# Designing a minibinder for a bacterial DapH/DapD/GlmU-related protein

The surface in question belongs to a bacterial DapH/DapD/GlmU-related protein, possibly a single domain of it. It comprises an exposed strand, the loops around it and a short helical patch. A 69-residue minibinder covers it, mainly with its first strand and its helix.

Target sequence: FIQQSPPVYIDFGRQVQVGKNVFINHNCTMMSAGGIVIEDDVQIGPQVTLTTTNHDFDDRFTLLCKPIHIKRNVWIGARALILPGVTVGENAVIAGGAVVTKDVEPNVVVGGSPARVLKRLD

Starting binder: SEQYVNVKYFTEKGVLRFKFIIEDGEFDIDEVEIFDENDNKLSEKEKEELRNIIEDNAEVVREFLKELQ

The predicted pose of the binder on its target:
């Protein structure tokens, strides 16, 4: 099941699905109303934020809920931010402090704000 | 007059629009209307199948309304 190091804050936790052998470190935040799926063997570092909600750019009274999907064997470094609608491909590594604004290919290391591919693992 | 907040909820099968009708800074969750991409209103049976999602979206809307005050 899930292994986590408290505290972990999950807003609206009904929409979170977690696979096997997942580790979530201290002080992570999941704004999960848009749905979060975390597949097997994922490791999430401390102070990571996953947010699935945003405001519509063109209408402040419209809210957007877009899912986040973290594929298997992903490692997310400390203080990374994953934005709504992002899929992180299998075996990818998110460097610490990255701001991930777009989908991440499988088998890469990304970093920075906005995150860019730093290294290919395959 | 009525005010409302929309939530666009993105799924792999399409986008649903949840319309929350706001009166005096509040809404009744049972009055929430849900529309598909063609603006067809979902039935009460279809709405009940989404109850957990509706409740989570309702909490997002409640948080938003607090910020406006």

Every structure and binding effect here is a computer prediction, not a measurement. Each variant is built on the running best and compared with it.

## Variant 1

Q: What does K8Y/N52V do to the starting binder?

A: The calculation rates it about the same. On the first strand, Tyr8 gives up the lysine's salt bridge to target Asp56 but keeps its contacts with target Thr62 and Leu64 and its backbone hydrogen bonds. On the helix, Val52 meets target Arg14 as asparagine did. Binder Tyr9 gains a hydrogen bond to target Gln15, which may offset the losses. The starting design stays.

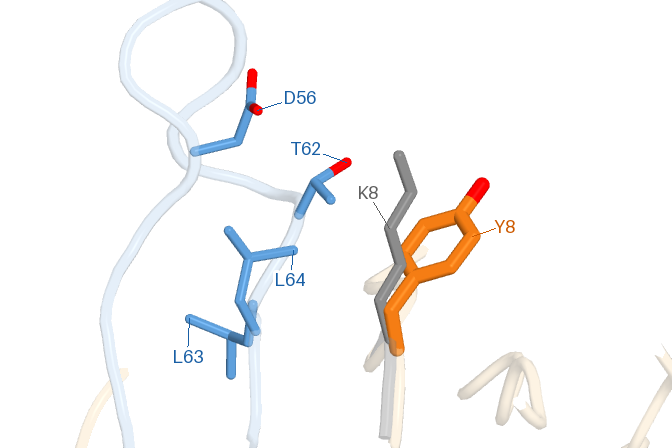
K8Y beside target Asp56, Thr62, Leu63 and Leu64, with the old side chain gray, the new one orange and target residues blue. Only one of the repeated predictions is pictured each time, with dashes for its possible hydrogen bonds; a bond that most other predictions lack is treated as absent in the text.

## Variant 2

Q: How does F64Y fare on the helix?

A: It is neither favored nor disfavored, and is not kept. Binder Phe64 lies against target His55, Phe61 and Leu63. Tyrosine hydrogen-bonds to the backbone of target Arg60 but loses Phe61, apparently an even trade.

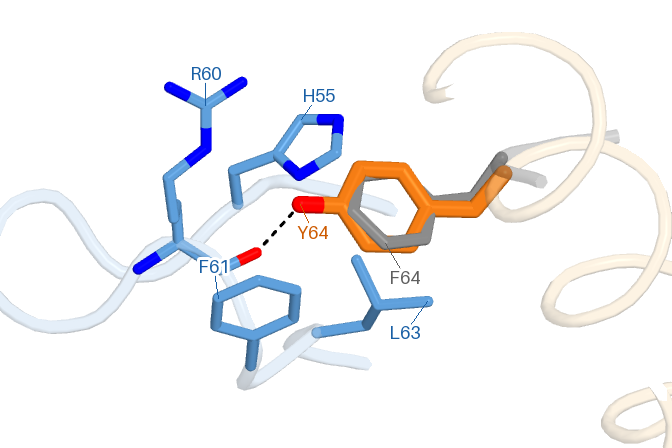
F64Y with target His55, Arg60, Phe61 and Leu63.

## Variant 3

Q: What about K8L/F10L, both on the first strand?

A: The calculation strongly disfavors the pair and finds no reliable binding arrangement. Binder Lys8 and Phe10 had hydrogen-bonded to the target strand through their backbones, with the lysine reaching target Asp56 and the ring meeting target Lys66. The leucines may support this pairing poorly, but neither can be singled out.

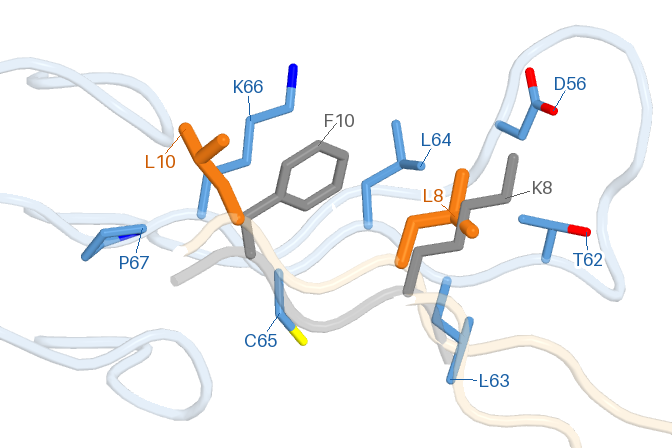
K8L/F10L near target Asp56 and the stretch from Thr62 to Pro67.

## Variant 4

Q: What follows from E55N?

A: The prediction hardly moves, and glutamate stays. Binder Glu55 forms a salt bridge with target Arg14, whereas the shorter, neutral asparagine holds no lasting contact. This ion pair seems to add little, perhaps because water competes for it.

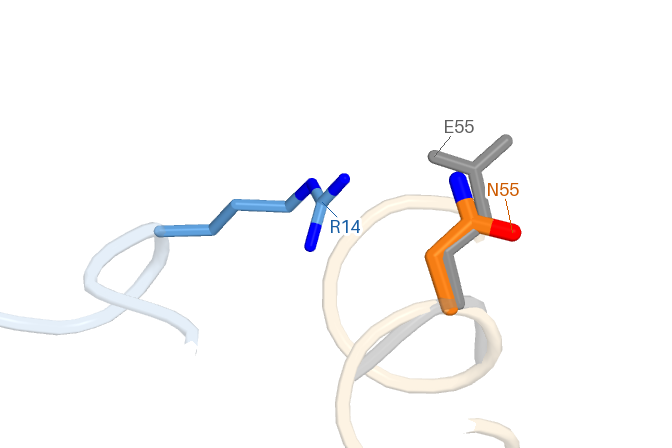
E55N with target Arg14.

## Variant 5

Q: How does E2P, in the N-terminal loop, compare?

A: It is favored by the calculation and becomes the running best. Binder Glu2 had no stable contact, but Pro2 rests against target Phe61. Proline's nonpolar ring suits an aromatic face, and its restricted backbone may also steady the loop.

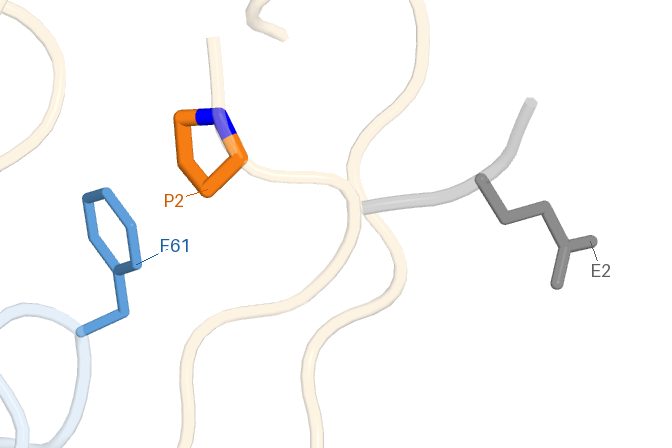
E2P by target Phe61, with the old binder laid onto the new pose.

## Variant 6

Q: What does T11S do on the first strand?

A: The calculation is indifferent, so threonine stays. Neither residue engages the target consistently, and the lost methyl group has no evident role in the interface.

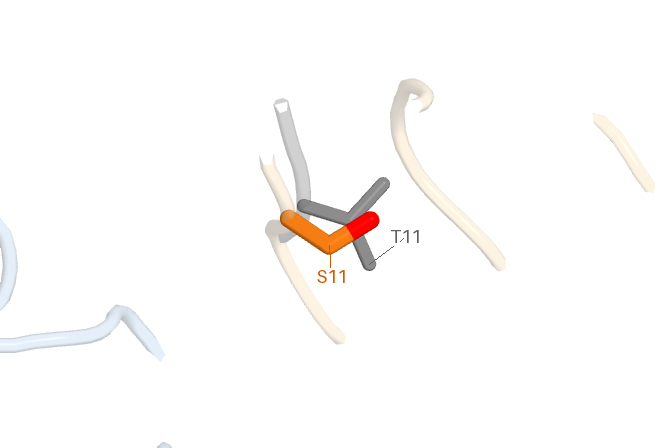
T11S, with no target residue close enough to draw.

## Variant 7

Q: And E59H, on the helix?

A: It comes out about level and is set aside. Histidine touches target Phe12 as glutamate did, so this contact does not seem to need a negative charge. Binder Val60 loses its contact with that ring, while binder Tyr9 gains a hydrogen bond to the backbone of target Ala33.

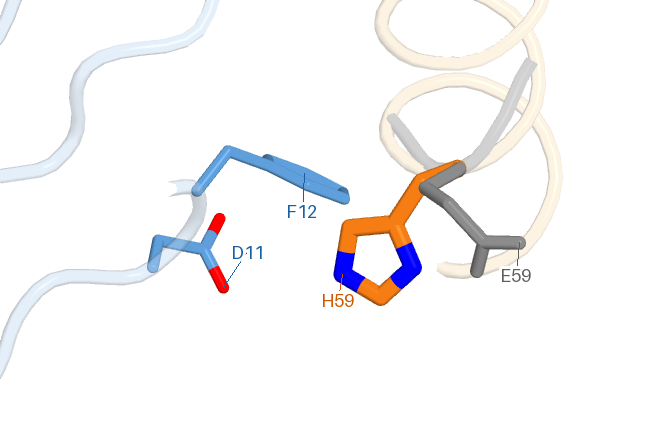
E59H with target Asp11 and Phe12.

## Variant 8

Q: What happens with K8A/Y9N/E67G?

A: This variant is heavily disfavored, and no dependable complex emerges. The strand loses the long Lys8 side chain and the Tyr9 ring that covered target Gly34 and Cys65. Binder Glu67 only grazed target His55, but glycine can weaken a helix. Any of these changes could contribute.

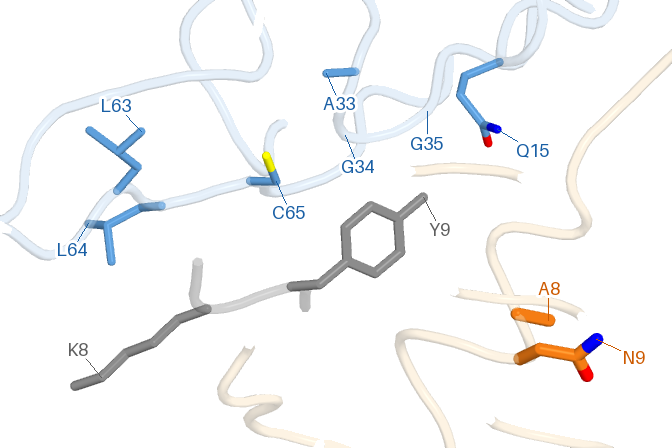
K8A/Y9N laid onto the earlier design's pose, near target Gln15, Ala33, Gly34, Leu63 and Cys65.

## Variant 9

Q: How is F20Y/D30E received?

A: The calculation disfavors it. Position 20 on the binder's second strand and position 30 in a loop have no regular target contact before or after. Binder Asn52 does lose touch with target Arg14, but the contacts do not explain how these mutations act.

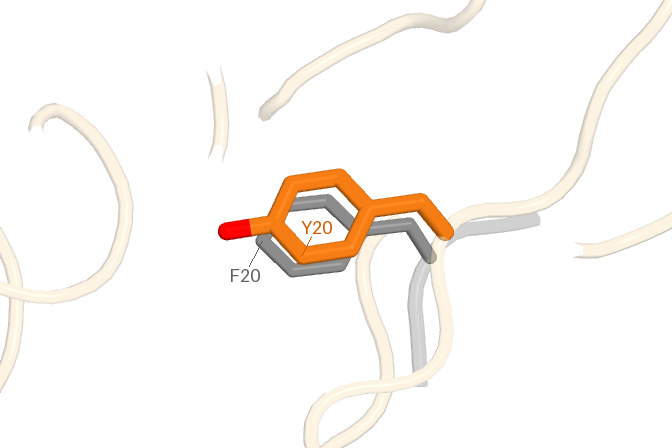
F20Y, with no target residue within drawing range.

## Variant 10

Q: Where does K8E/E59Y/L68F land?

A: It is disfavored relative to the running best. Binder Glu8 keeps the strand pairing but puts a negative charge near target Asp56, replacing attraction with likely repulsion. On the helix, Tyr59 touches target Asp11 as well as Phe12, Val60 loses Phe12, and Phe68 meets target Phe61 as leucine did. The charge reversal is a plausible cause, though it is not tested alone.

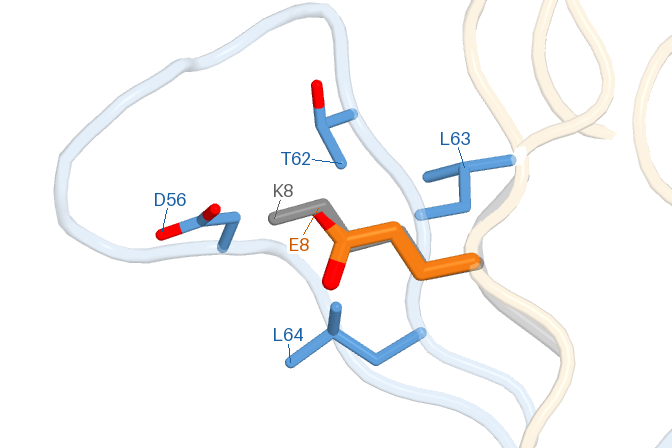
K8E with target Asp56, Thr62, Leu63 and Leu64.

## Variant 11

Q: What comes of K41E/N57L?

A: The calculation favors the pair, which becomes the running best. Binder loop position 41 has no persistent target contact either way, and helical Leu57 only brushes target Ala33 and Cys65, as asparagine did. The salt bridge from binder Lys8 to target Asp56 even disappears. Contacts do not explain the gain, although leucine's greater preference for helices might help.

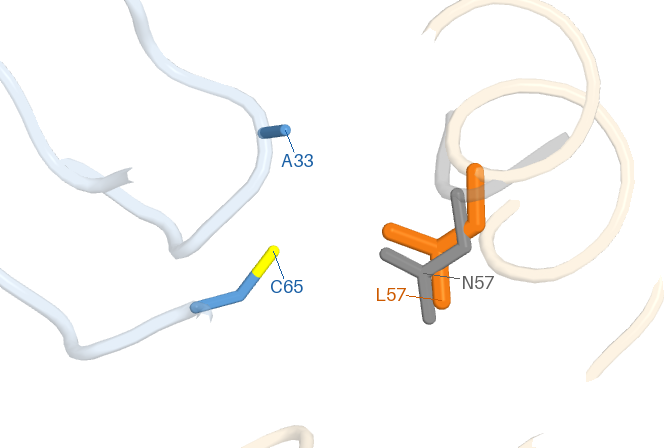
N57L with target Ala33 and Cys65.

## Variant 12

Q: What is the effect of N6H/K8W/I53H?

A: It is strongly disfavored, and the binder shifts on the target. His6 and Trp8 preserve the strand's backbone hydrogen bonds, while helical His53 loses isoleucine's faint contact with target Gln15. Binder Pro2 leaves target Phe61, and binder Asn52 loses the hydrogen bonds it makes to target Arg14 in the running best. New hydrogen bonds from binder Tyr9 evidently do not compensate, so intact strand pairing appears insufficient by itself.

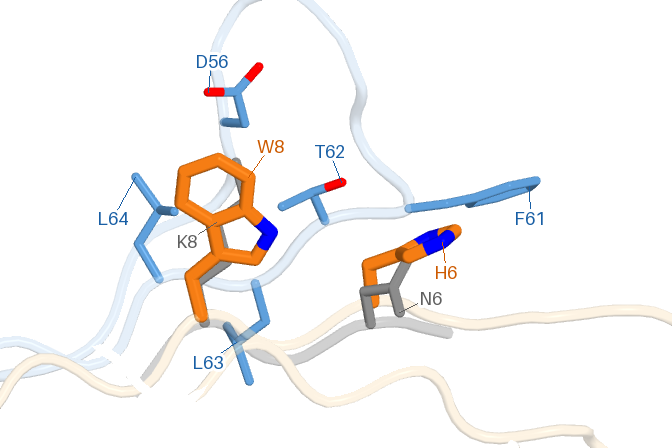
N6H/K8W with target Asp56 and Phe61 through Leu64.

## Variant 13

Q: How does E31D/F35Y compare?

A: The calculation shows no real preference, and neither mutation is kept. Both are conservative, one in a binder loop and one on its third strand, and neither position engages the target steadily before or after.

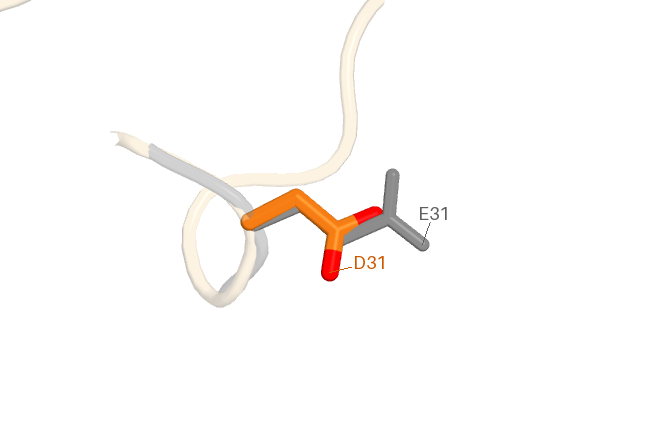
E31D, with no target residue near enough to show.

## Variant 14

Q: What does P2L/F64Y bring?

A: The combination is disfavored by the calculation. Binder Leu2 still touches target Phe61, but Tyr64 again trades that ring for a hydrogen bond to the target's Arg60 backbone, and binder Leu68 loses Phe61 too. F64Y alone was neutral on the starting design, so the cost may come from losing proline or from the combined thinning of contacts around Phe61.

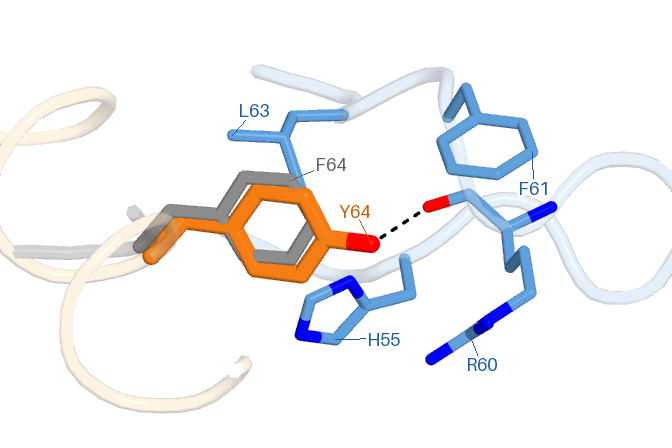
F64Y among target His55, Arg60, Phe61 and Leu63.

## Variant 15

Q: What about N6S/I53P/E55R?

A: The calculation disfavors it by a wide margin, and the binder changes position. Ser6 retains the strand contacts, but Pro53 no longer skims target Gln15 and Arg55 loses the salt bridge to target Arg14. As in variant 12, binder Pro2 leaves target Phe61 and binder Asn52 loses its hydrogen bonds to Arg14. Proline may distort the helix and arginine may repel Arg14. Both shifted variants also alter positions 6 and 53, so the cause remains open.

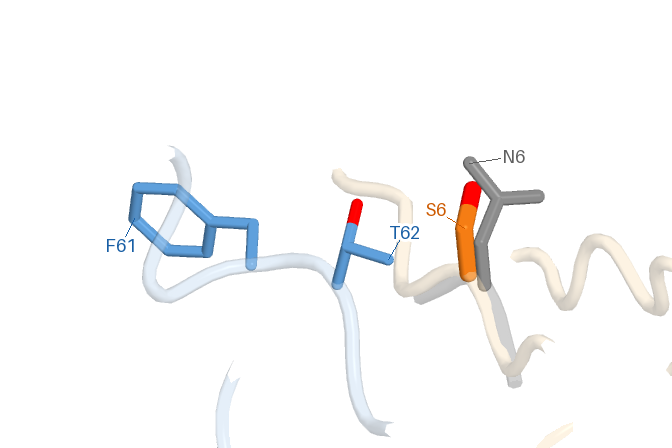
N6S with target Phe61 and Thr62.

## Variant 16

Q: How does E26D/L57I/L65I fare?

A: It is favored, and all three mutations enter the running best. Asp26 in a binder loop and Ile57 and Ile65 on the helix make no sustained target contact, and position 57 gives up its marginal touch on target Ala33 and Cys65. Yet binder Lys8 regains its salt bridge to target Asp56, and the binder's own Asp56 settles against target Gln15. Subtle repacking within the binder may be responsible.

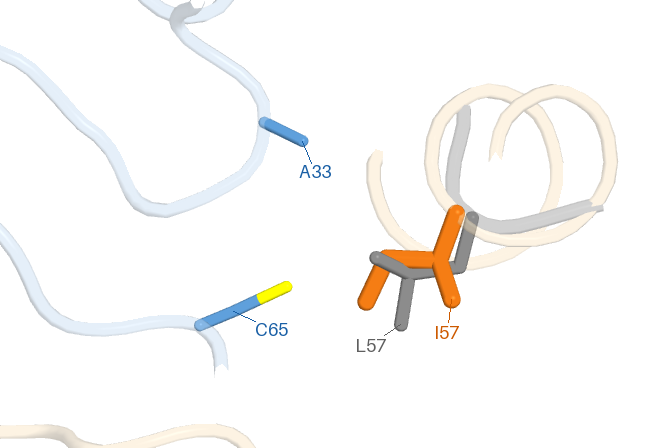
L57I near target Ala33 and Cys65.

## Variant 17

Q: What results from Y9F/E59R?

A: The calculation disfavors this pair. Without the hydroxyl, binder Phe9 keeps target Cys65 but loses Gly34. Arg59 still meets target Phe12, and binder Phe10 gains contact with target Leu64. The lost Gly34 contact could matter, as could a new positive charge on the helix that faces target Arg14.

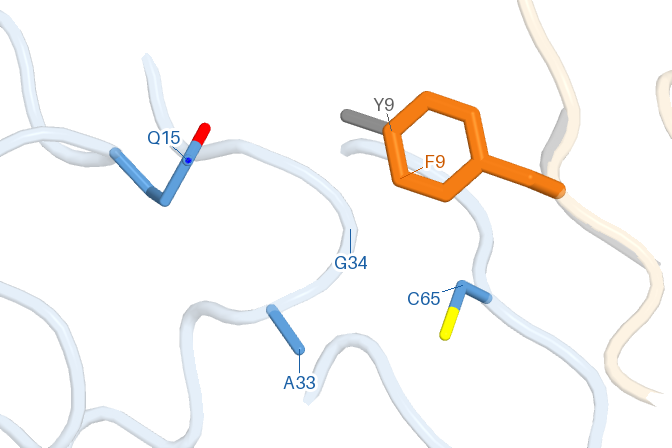
Y9F with target Gln15, Ala33, Gly34 and Cys65.

## Variant 18

Q: What does N52T do on the helix?

A: It leaves the prediction essentially unchanged, so asparagine stays. Threonine still lies against target Arg14 but lacks asparagine's hydrogen bonds to it. Those bonds seem dispensable, suggesting that their loss alone does not explain variants 12 and 15.

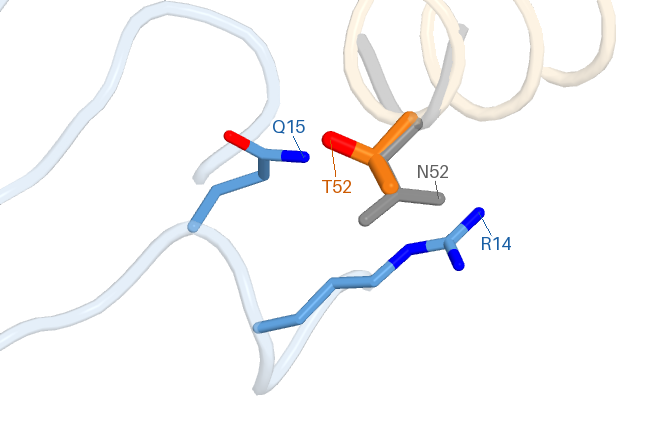
N52T with target Arg14 and Gln15.

## Variant 19

Q: And E67L, near the end of the helix?

A: It is disfavored by the calculation and is not kept. Binder Glu67 makes a glancing contact with target His55 that leucine does not maintain, while binder Val5 gains contact with target Leu63. These small changes explain little, though a probably exposed site may suit a polar side chain better.

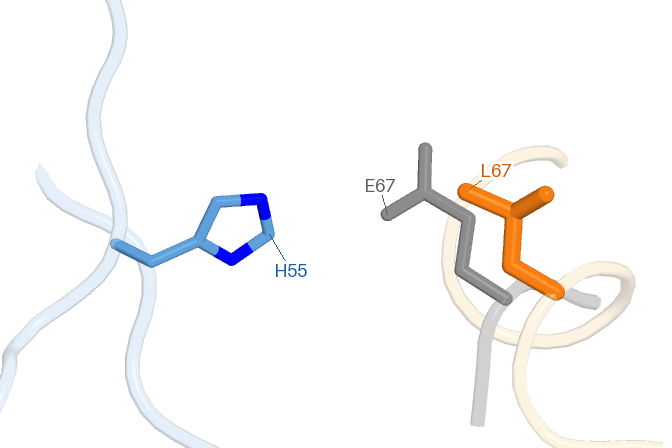
E67L with target His55.

## What this target wants from a binder

The best design overall is variant 16, which the calculation strongly favors over the start and models with a confident interface. It carries E2P/E26D/K41E/N57I/L65I.

Final binder: SPQYVNVKYFTEKGVLRFKFIIEDGDFDIDEVEIFDENDNELSEKEKEELRNIIEDIAEVVREFIKELQ

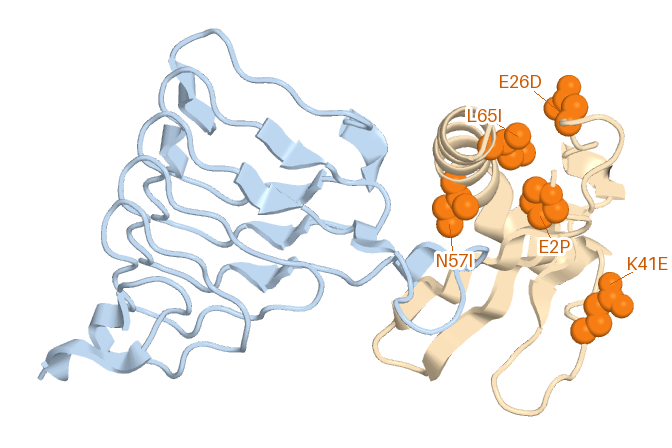
The final complex, with the target pale blue, the binder pale orange and side chains that differ from the start as orange spheres.

The predictions favor a binder strand, Asn6 through Phe10, whose backbone pairs with the target from Phe61 to Cys65. It carries nonpolar Val7 against target Leu63 and Cys65, Tyr9 over Gly34, and Phe10 against Lys66. Lysine suits position 8, near target Asp56, although its salt bridge is not essential. Tyrosine is tolerated there, while variants carrying leucine, alanine, glutamate or tryptophan are disfavored, always alongside other mutations.

Around target Phe61, the predictions favor nonpolar cover from binder Pro2, Phe64 and Leu68, with E2P the only gain traced to a single mutation. On the helix, binder Glu59 and Val60 meet target Phe12, while binder Asn52, Glu55 and Asp56 offer polar and acidic partners to target Arg14 and Gln15. Positions 52, 55 and 59 each accept another polar residue.

The predictions argue against stripping the strand's large side chains, placing like charges near target Asp56 or Arg14, and putting proline or glycine in the helix, though these lessons come from combined mutations. Leucine at position 67 is disfavored on its own. Positions with little or no target contact also deserve attention, since mutations there supply the remaining predicted gains.